Changing a nanobody against an outer membrane protein

The target is an outer membrane protein: MSIRNVICVMVANNNFGFVEGAEYKMDLKTRCIIKGEEEWRAVVEDRGNIYIYSSDTMKTIAVFEFK

The starting binder is a nanobody, numbered sequentially along its chain: QVQLQESGGGLVQAGGSLRLSCAASGNTISKYIVGWYRQAPGKERELVASIPFTGSTNYADSVKGRFTISRDNAKNTVYLQMNSLKPEDTAVYYCAAEPLGPVRRGSDGLNADDYWGQGTQVTVSS

Folding the sequences together gives this model.
């Protein structure tokens, strides 16, 4: 199991409970960021930034970096 | 809600090439992250390549420079071009359609909400 720490570096939509500056766990096998009881599908983009997108709008909710 | 069918597997000599296809029906593939996975006998299923809706591809280190994932939204199909094949690439290859947004963890440690094809065998002889 590959769990890594990520830090939220930007929140574009604060309606989903992500907090800028907070640390989260990312499961590298599933490519999900764990937030409480929820797992959120994440996309790793160029230069190692990690994005969570809204399924409704396809717009960025929050951005993360590996620690 | 999406159904996936892999094709294009087979037997090939080392150094050869194959192109796998993952055709989707029941829903458009354009809303999903699509991954190609493989599982060799006695090993865990591993991610080989992924392509999100943004088009920014990702590859396992073992296949970088040899495999290329691509998406054709008009044909509702994702491809895996496999070049310079090695015997170590021998495995059953699966495609998965992975929804955005919050997902649930399955009992196997993978996401319960992912959609999977049945798999296609790739065998690379030396």
């Amino acid at each position: 199991m590959s769990i890594r720490n990520v830090i939220c570096v930007m929140v574009a939509n604060n309606n989903f409970g992500f907090v800028e500056g907070a640390e989260y766990k990312m499961d590298l096998k599933t490519r999900c960021i764990i937030k409480g009881e929820e797992e959120w599908r994440a996309v790793v983009e160029d230069r190692g930034n990690i994005y969570i997108y809204s399924s409704d709008t396809m717009k960025t909710i929050a951005v993360f970096e590996f620690k | 809600q999406v159904q996936l069918q892999e094709s294009g597997g087979g037997l090939v000599q080392a150094g050869g090439s194959l192109r796998l296809s993952c055709a989707a029906s029941g829903n458009t593939i354009s809303k999903y992250i699509v991954g190609w996975y493989r599982q060799a006998p006695g090993k865990e299923r591993e991610l080989v390549a992924s392509i999100p809706f943004t088009g920014s591809t990702n590859y396992a280190d073992s296949v970088k420079g040899r495999f290329t994932i691509s998406r054709d939204n008009a044909k509702n199909t994702v491809y895996l071009q496999m070049n310079s094949l090695k015997p170590e690439d021998t495995a059953v290859y699966y495609c998965a359609a992975e929804p955005l947004g919050p997902v649930r963890r399955g009992s196997d440690g993978l996401n319960a909400d992912d959609y999977w094809g049945q798999g296609t065998q790739v065998t690379v002889s030396s």

All structures and binding effects described here are computed, and none has been measured.

Q: What does N58Y in the binder's CDR2 do?

A: It is predicted to be neutral. Asparagine only grazes target V44, and the larger tyrosine does no more. The starting design remains the template, the best design so far and the basis for each new variant.

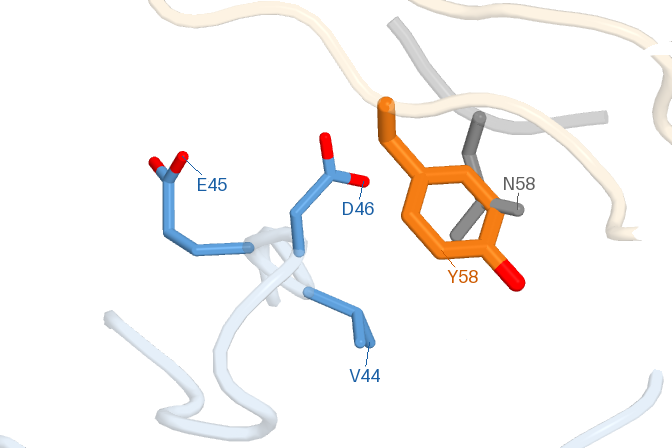
N58Y is shown near target V44, E45 and D46, with the old side chain gray, the new one orange and target residues blue. Throughout, dashed lines are the polar contacts of just the one model drawn; the text counts only contacts that most of the models share.

Q: What about D108E in CDR3?

A: Predicted affinity holds steady. Neither acid makes a lasting contact with the target, and the template keeps D108.

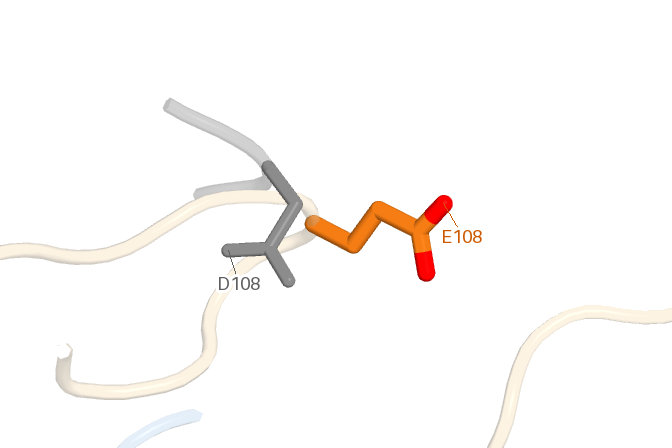
D108E is shown with no target residue near enough to draw.

Q: What follows from E98D in CDR3?

A: Predicted affinity falls. Glutamate forms salt bridges with target R31 and R41. Aspartate has the same charge but is one carbon shorter, so it may not reach both arginines, though this variant cannot be placed reliably on the target. E98 stays.

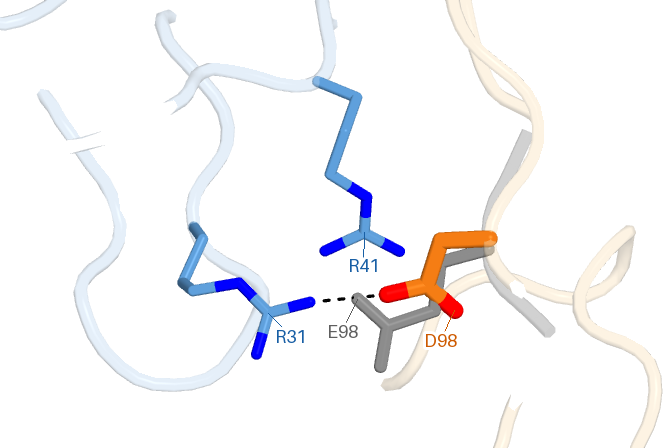
E98D is shown with target R31 and R41.

Q: How does K31R in CDR1 fare?

A: The change is predicted to be neutral and is not kept. Lysine brushes target M58, while arginine rests against it and hydrogen bonds to the backbone of target S55. The added contacts bring no clear benefit.

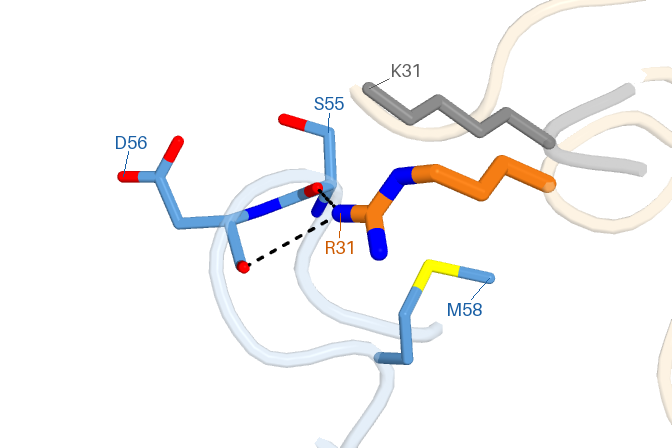
K31R is shown with target S55, D56 and M58.

Q: What happens with P102R in CDR3?

A: Predicted affinity rises sharply. Proline lies against target W40. Arginine preserves that contact and also reaches target E38, forming a salt bridge. Its long chain and positive tip probably suit this pairing of an aromatic ring and an acid. Binder K31 also settles against target M58. This variant becomes the template.

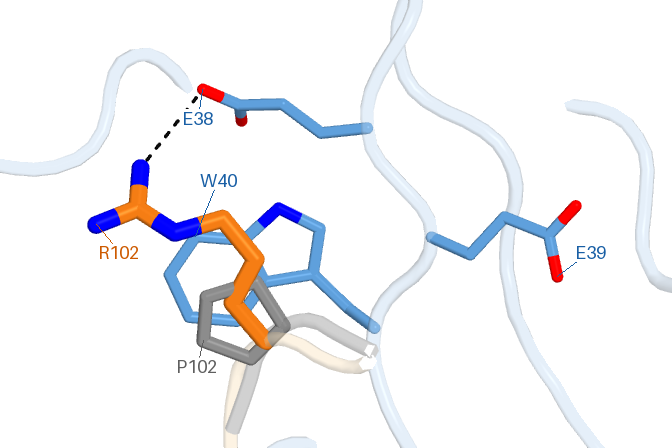
P102R is shown with target E38, E39 and W40.

Q: What does T54D do in CDR2?

A: It is predicted to be harmful. Threonine hydrogen bonds to target E45. Aspartate bonds to target Y53 instead, but brings a negative charge close to E45, and the repulsion likely outweighs the new bond. The template keeps T54.

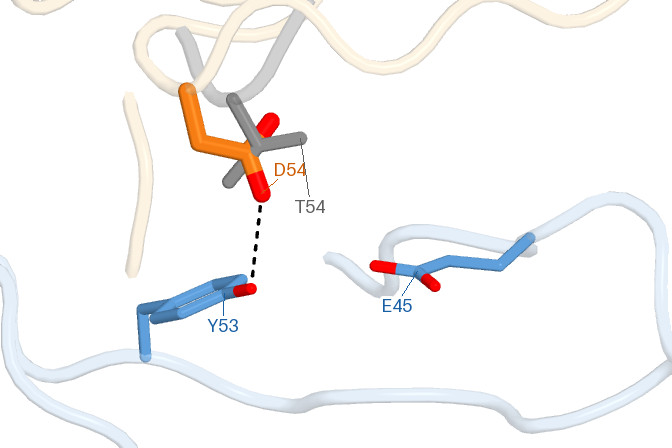
T54D is shown with target E45 and Y53.

Q: And L110I in CDR3?

A: This change is predicted to be harmless. Neither side chain stays in contact with the target. Binder N111 loses its hydrogen bond to the backbone of target T30 at no evident cost. The template is unchanged.

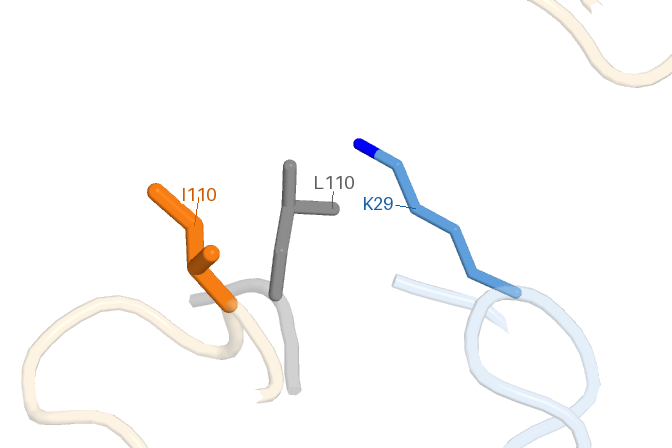
L110I is shown with target K29.

Q: What is the effect of V103W in CDR3?

A: Predicted affinity falls steeply. Valine sits against target E39, and their backbones hydrogen bond as neighboring strands do. The tryptophan variant has no dependable modelled position, so its contacts are unknown, but the bulky ring may not fit beside this close pairing. V103 stays.

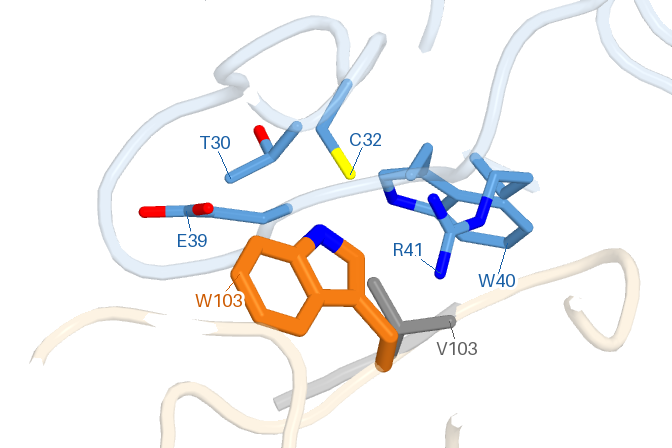
V103W is shown with target T30, C32, E39, W40 and R41.

Q: How does I33Q in CDR1 turn out?

A: It is predicted to be beneficial. Isoleucine leans on target R41 and V43. Glutamine lies against target R31 and hydrogen bonds to the backbone of target A42, which suggests that an amide can use a polar group that a hydrocarbon cannot. Binder G101 also gains a backbone bond with target Y53. The template now carries I33Q and P102R.

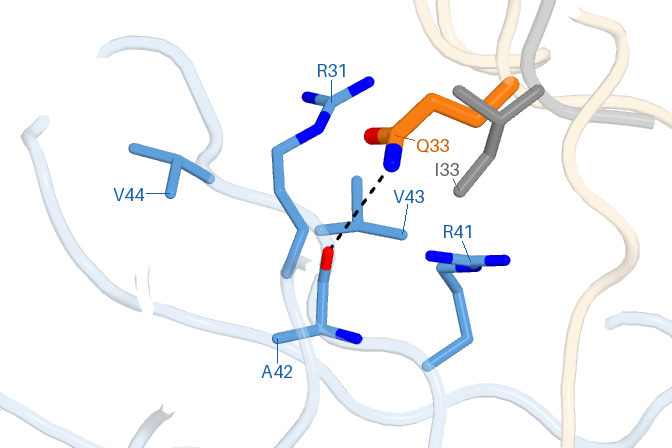
I33Q is shown with target R31, R41, A42, V43 and V44.

Q: What does V103I do in CDR3?

A: Predicted affinity decreases greatly. Isoleucine keeps valine's backbone bond to target E39 and adds contacts with target C32 and R41. However, binder Q33 leaves target R31, and binder G101 loses its bond with target Y53. Even one extra carbon may shift the loop, consistent with tryptophan's result here. Valine is retained.

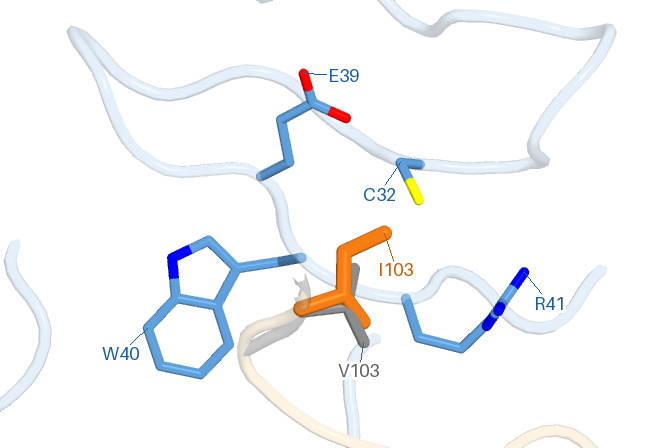
V103I is shown with target C32, E39, W40 and R41.

Q: What about R102Y in CDR3?

A: It is predicted to be deleterious. Tyrosine still rests on target E38 and W40 but cannot form the salt bridge with E38. This suggests that arginine's charge matters beyond its packing, and R102 stays.

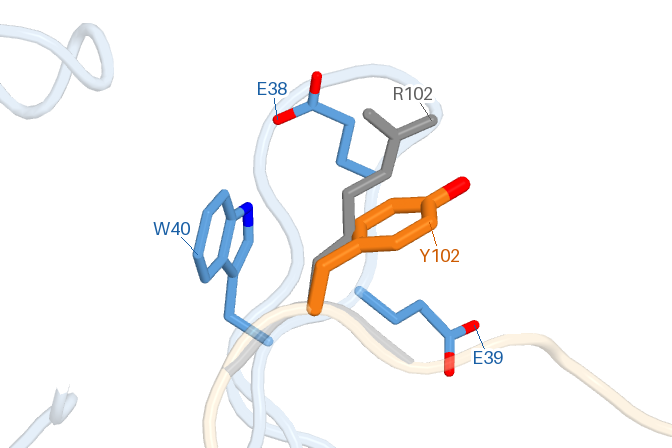
R102Y is shown with target E38, E39 and W40.

Q: What happens with F53W in CDR2?

A: Predicted affinity decreases. Both rings lie against target Y53 and M58, so the contacts do not explain the difference. The template keeps phenylalanine.

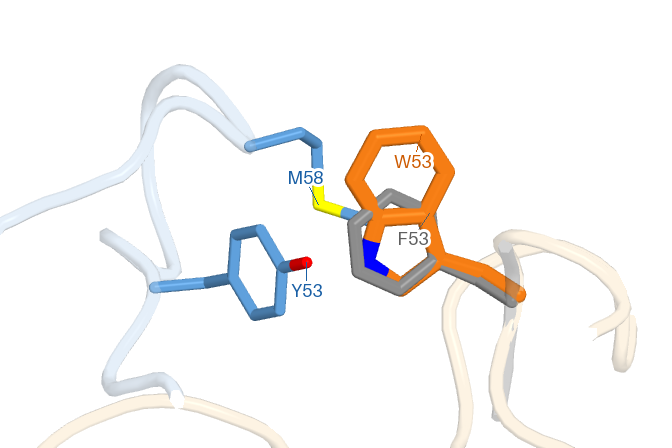
F53W is shown with target Y53 and M58.

Q: How does P99Q in CDR3 fare?

A: The change is predicted to be very harmful. The backbone hydrogen bond to target R41 survives, but binder Q33 slips off target R31, and binder T54 and S56 no longer lie against target E45. Proline's rigid ring may hold CDR3 in a shape that also seats the other loops. P99 stays.

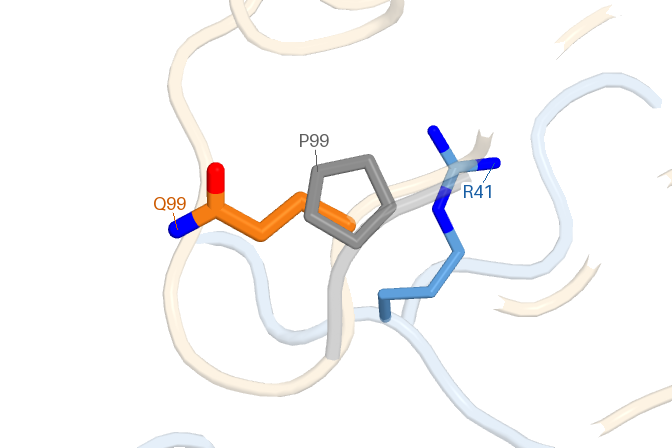
P99Q is shown with target R41.

Q: What follows from F53G in CDR2?

A: Predicted affinity falls sharply. Phenylalanine covers target Y53 and M58, whereas glycine, with no side chain, only grazes M58. Neighboring binder T54 also loses its hydrogen bond to target E45. The ring probably anchors this part of CDR2, and it is retained.

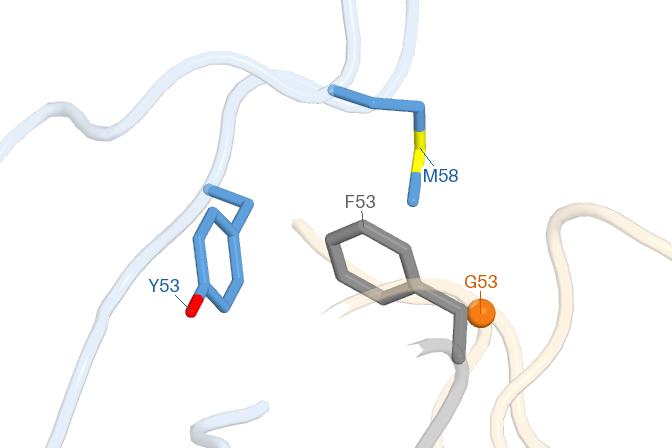
F53G is shown with target Y53 and M58.

Q: What does D114G do in CDR3?

A: It is predicted to be strongly deleterious. Aspartate forms a salt bridge with target R41, and glycine offers no lasting contact in its place. Hydrogen bonds from binder S50 to target R31 and from binder G101 to target Y53 disappear too. R41 seems to need this acid even with binder E98 present, and D114 stays.

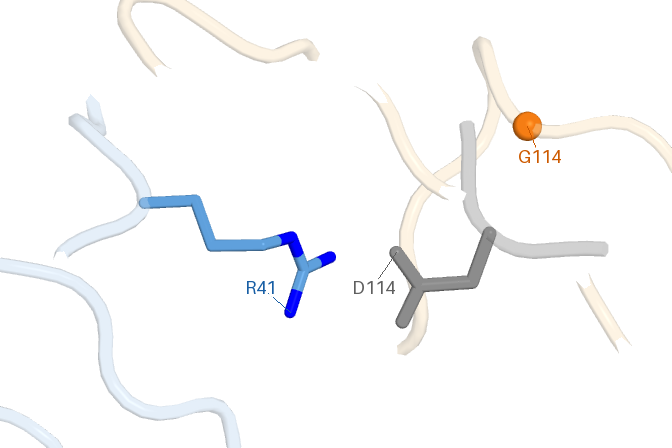
D114G is shown with target R41.

Q: And N111D in CDR3?

A: Predicted affinity decreases greatly. Asparagine's hydrogen bond to the backbone of target T30 gives way to a salt bridge with target R41. Meanwhile binder R105 loses its bridge to target D27, and binder Q33 and G101 lose contacts with target R31 and Y53, respectively. R41 already pairs with binder E98 and D114, so another acid may disturb more than it adds. The change is dropped.

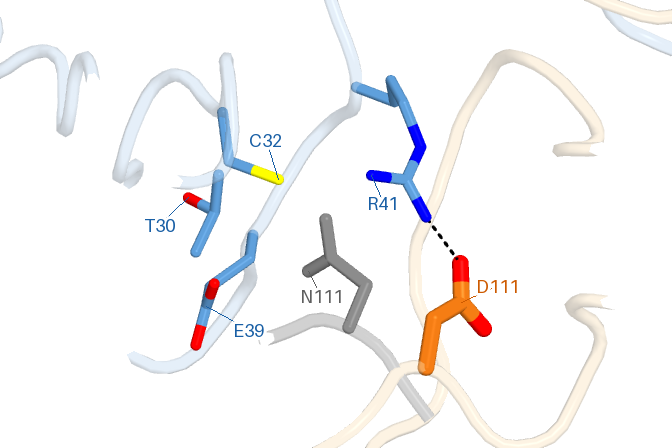
N111D is shown with target T30, C32, E39 and R41.

Q: What is the effect of F53L in CDR2?

A: It is predicted to be very harmful. Leucine keeps the contact with target M58 but not with target Y53, and binder T54 again loses its bond to target E45. Taken with glycine and tryptophan, this suggests that the site favors an aromatic ring of phenylalanine's size. F53 stays.

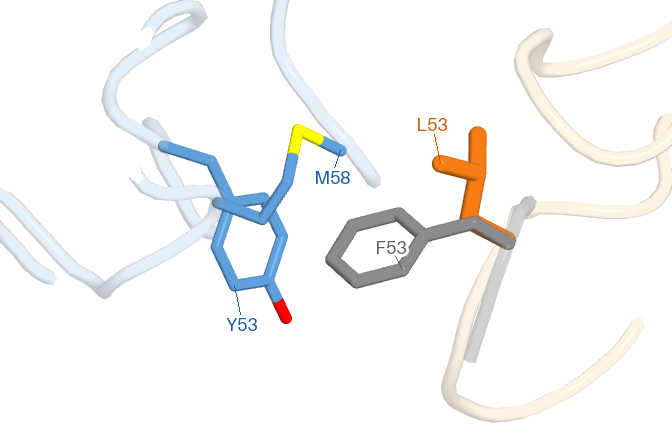
F53L is shown with target Y53 and M58.

Q: How does N111V in CDR3 turn out?

A: Predicted affinity increases. Valine gives up the hydrogen bond to the backbone of target T30 and nestles against that residue instead, while binder L100 gains contact with target Y53. A small nonpolar side chain appears to suit this spot better than an amide or an acid. N111V joins the template.

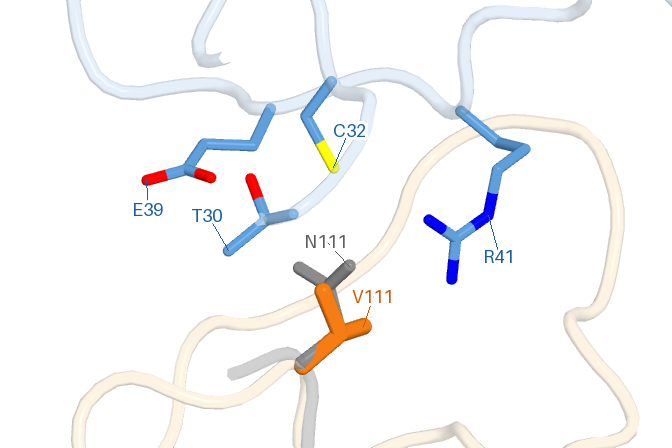
N111V is shown with target T30, C32, E39 and R41.

Q: What happens with G109R in CDR3?

A: Predicted affinity falls steeply. Glycine skims target T30, and arginine finds no stable partner. Binder Q33 loses its hydrogen bond to target A42, as does binder S50 to target R31. Glycine may permit a loop shape that arginine cannot easily adopt. The change is not kept.

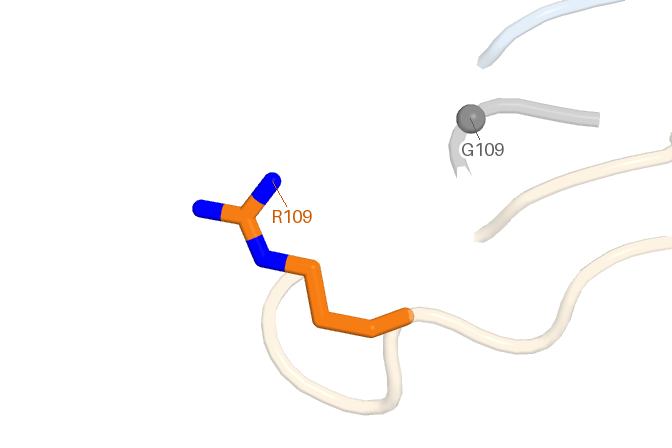
G109R is shown with the old binder laid onto the new pose and no target residue near enough to draw.

The best design overall carries I33Q, P102R and N111V, and its predicted affinity is far above that of the start. Its sequence is: QVQLQESGGGLVQAGGSLRLSCAASGNTISKYQVGWYRQAPGKERELVASIPFTGSTNYADSVKGRFTISRDNAKNTVYLQMNSLKPEDTAVYYCAAEPLGRVRRGSDGLVADDYWGQGTQVTVSS

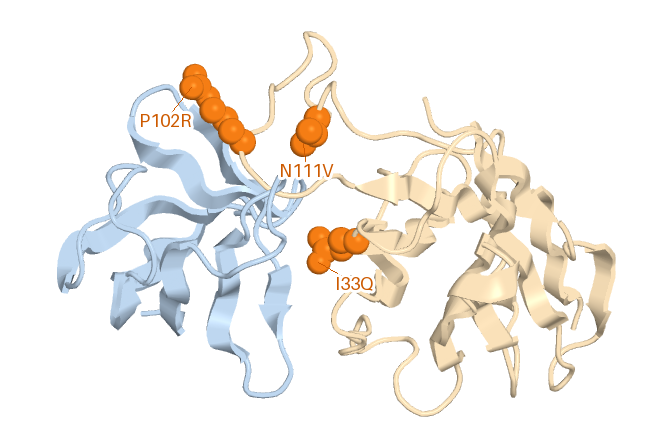
The final complex is shown with the target pale blue, the binder pale orange and the side chains that differ from the start as orange spheres.

Against this target, the predictions favor a CDR3 whose backbone pairs with the target strand from E39 to R41, with matching charges around it. That means acids at binder 98 and 114 for target R41, with the longer glutamate at 98 also reaching target R31. It also means arginine at binder 102 for target E38 and W40. Binder R105 bridges target D27 and E39, though no variant tests it.

Around this core, the predictions favor phenylalanine at binder 53 against target Y53 and M58, an uncharged hydrogen bond donor at 54 for target E45, glutamine at 33 for the backbone of target A42, and valine at 111 against target T30. They disfavor acids at binder 54 and 111, side chains larger than valine at 103, and replacing binder P99 or G109, which probably shape the loop.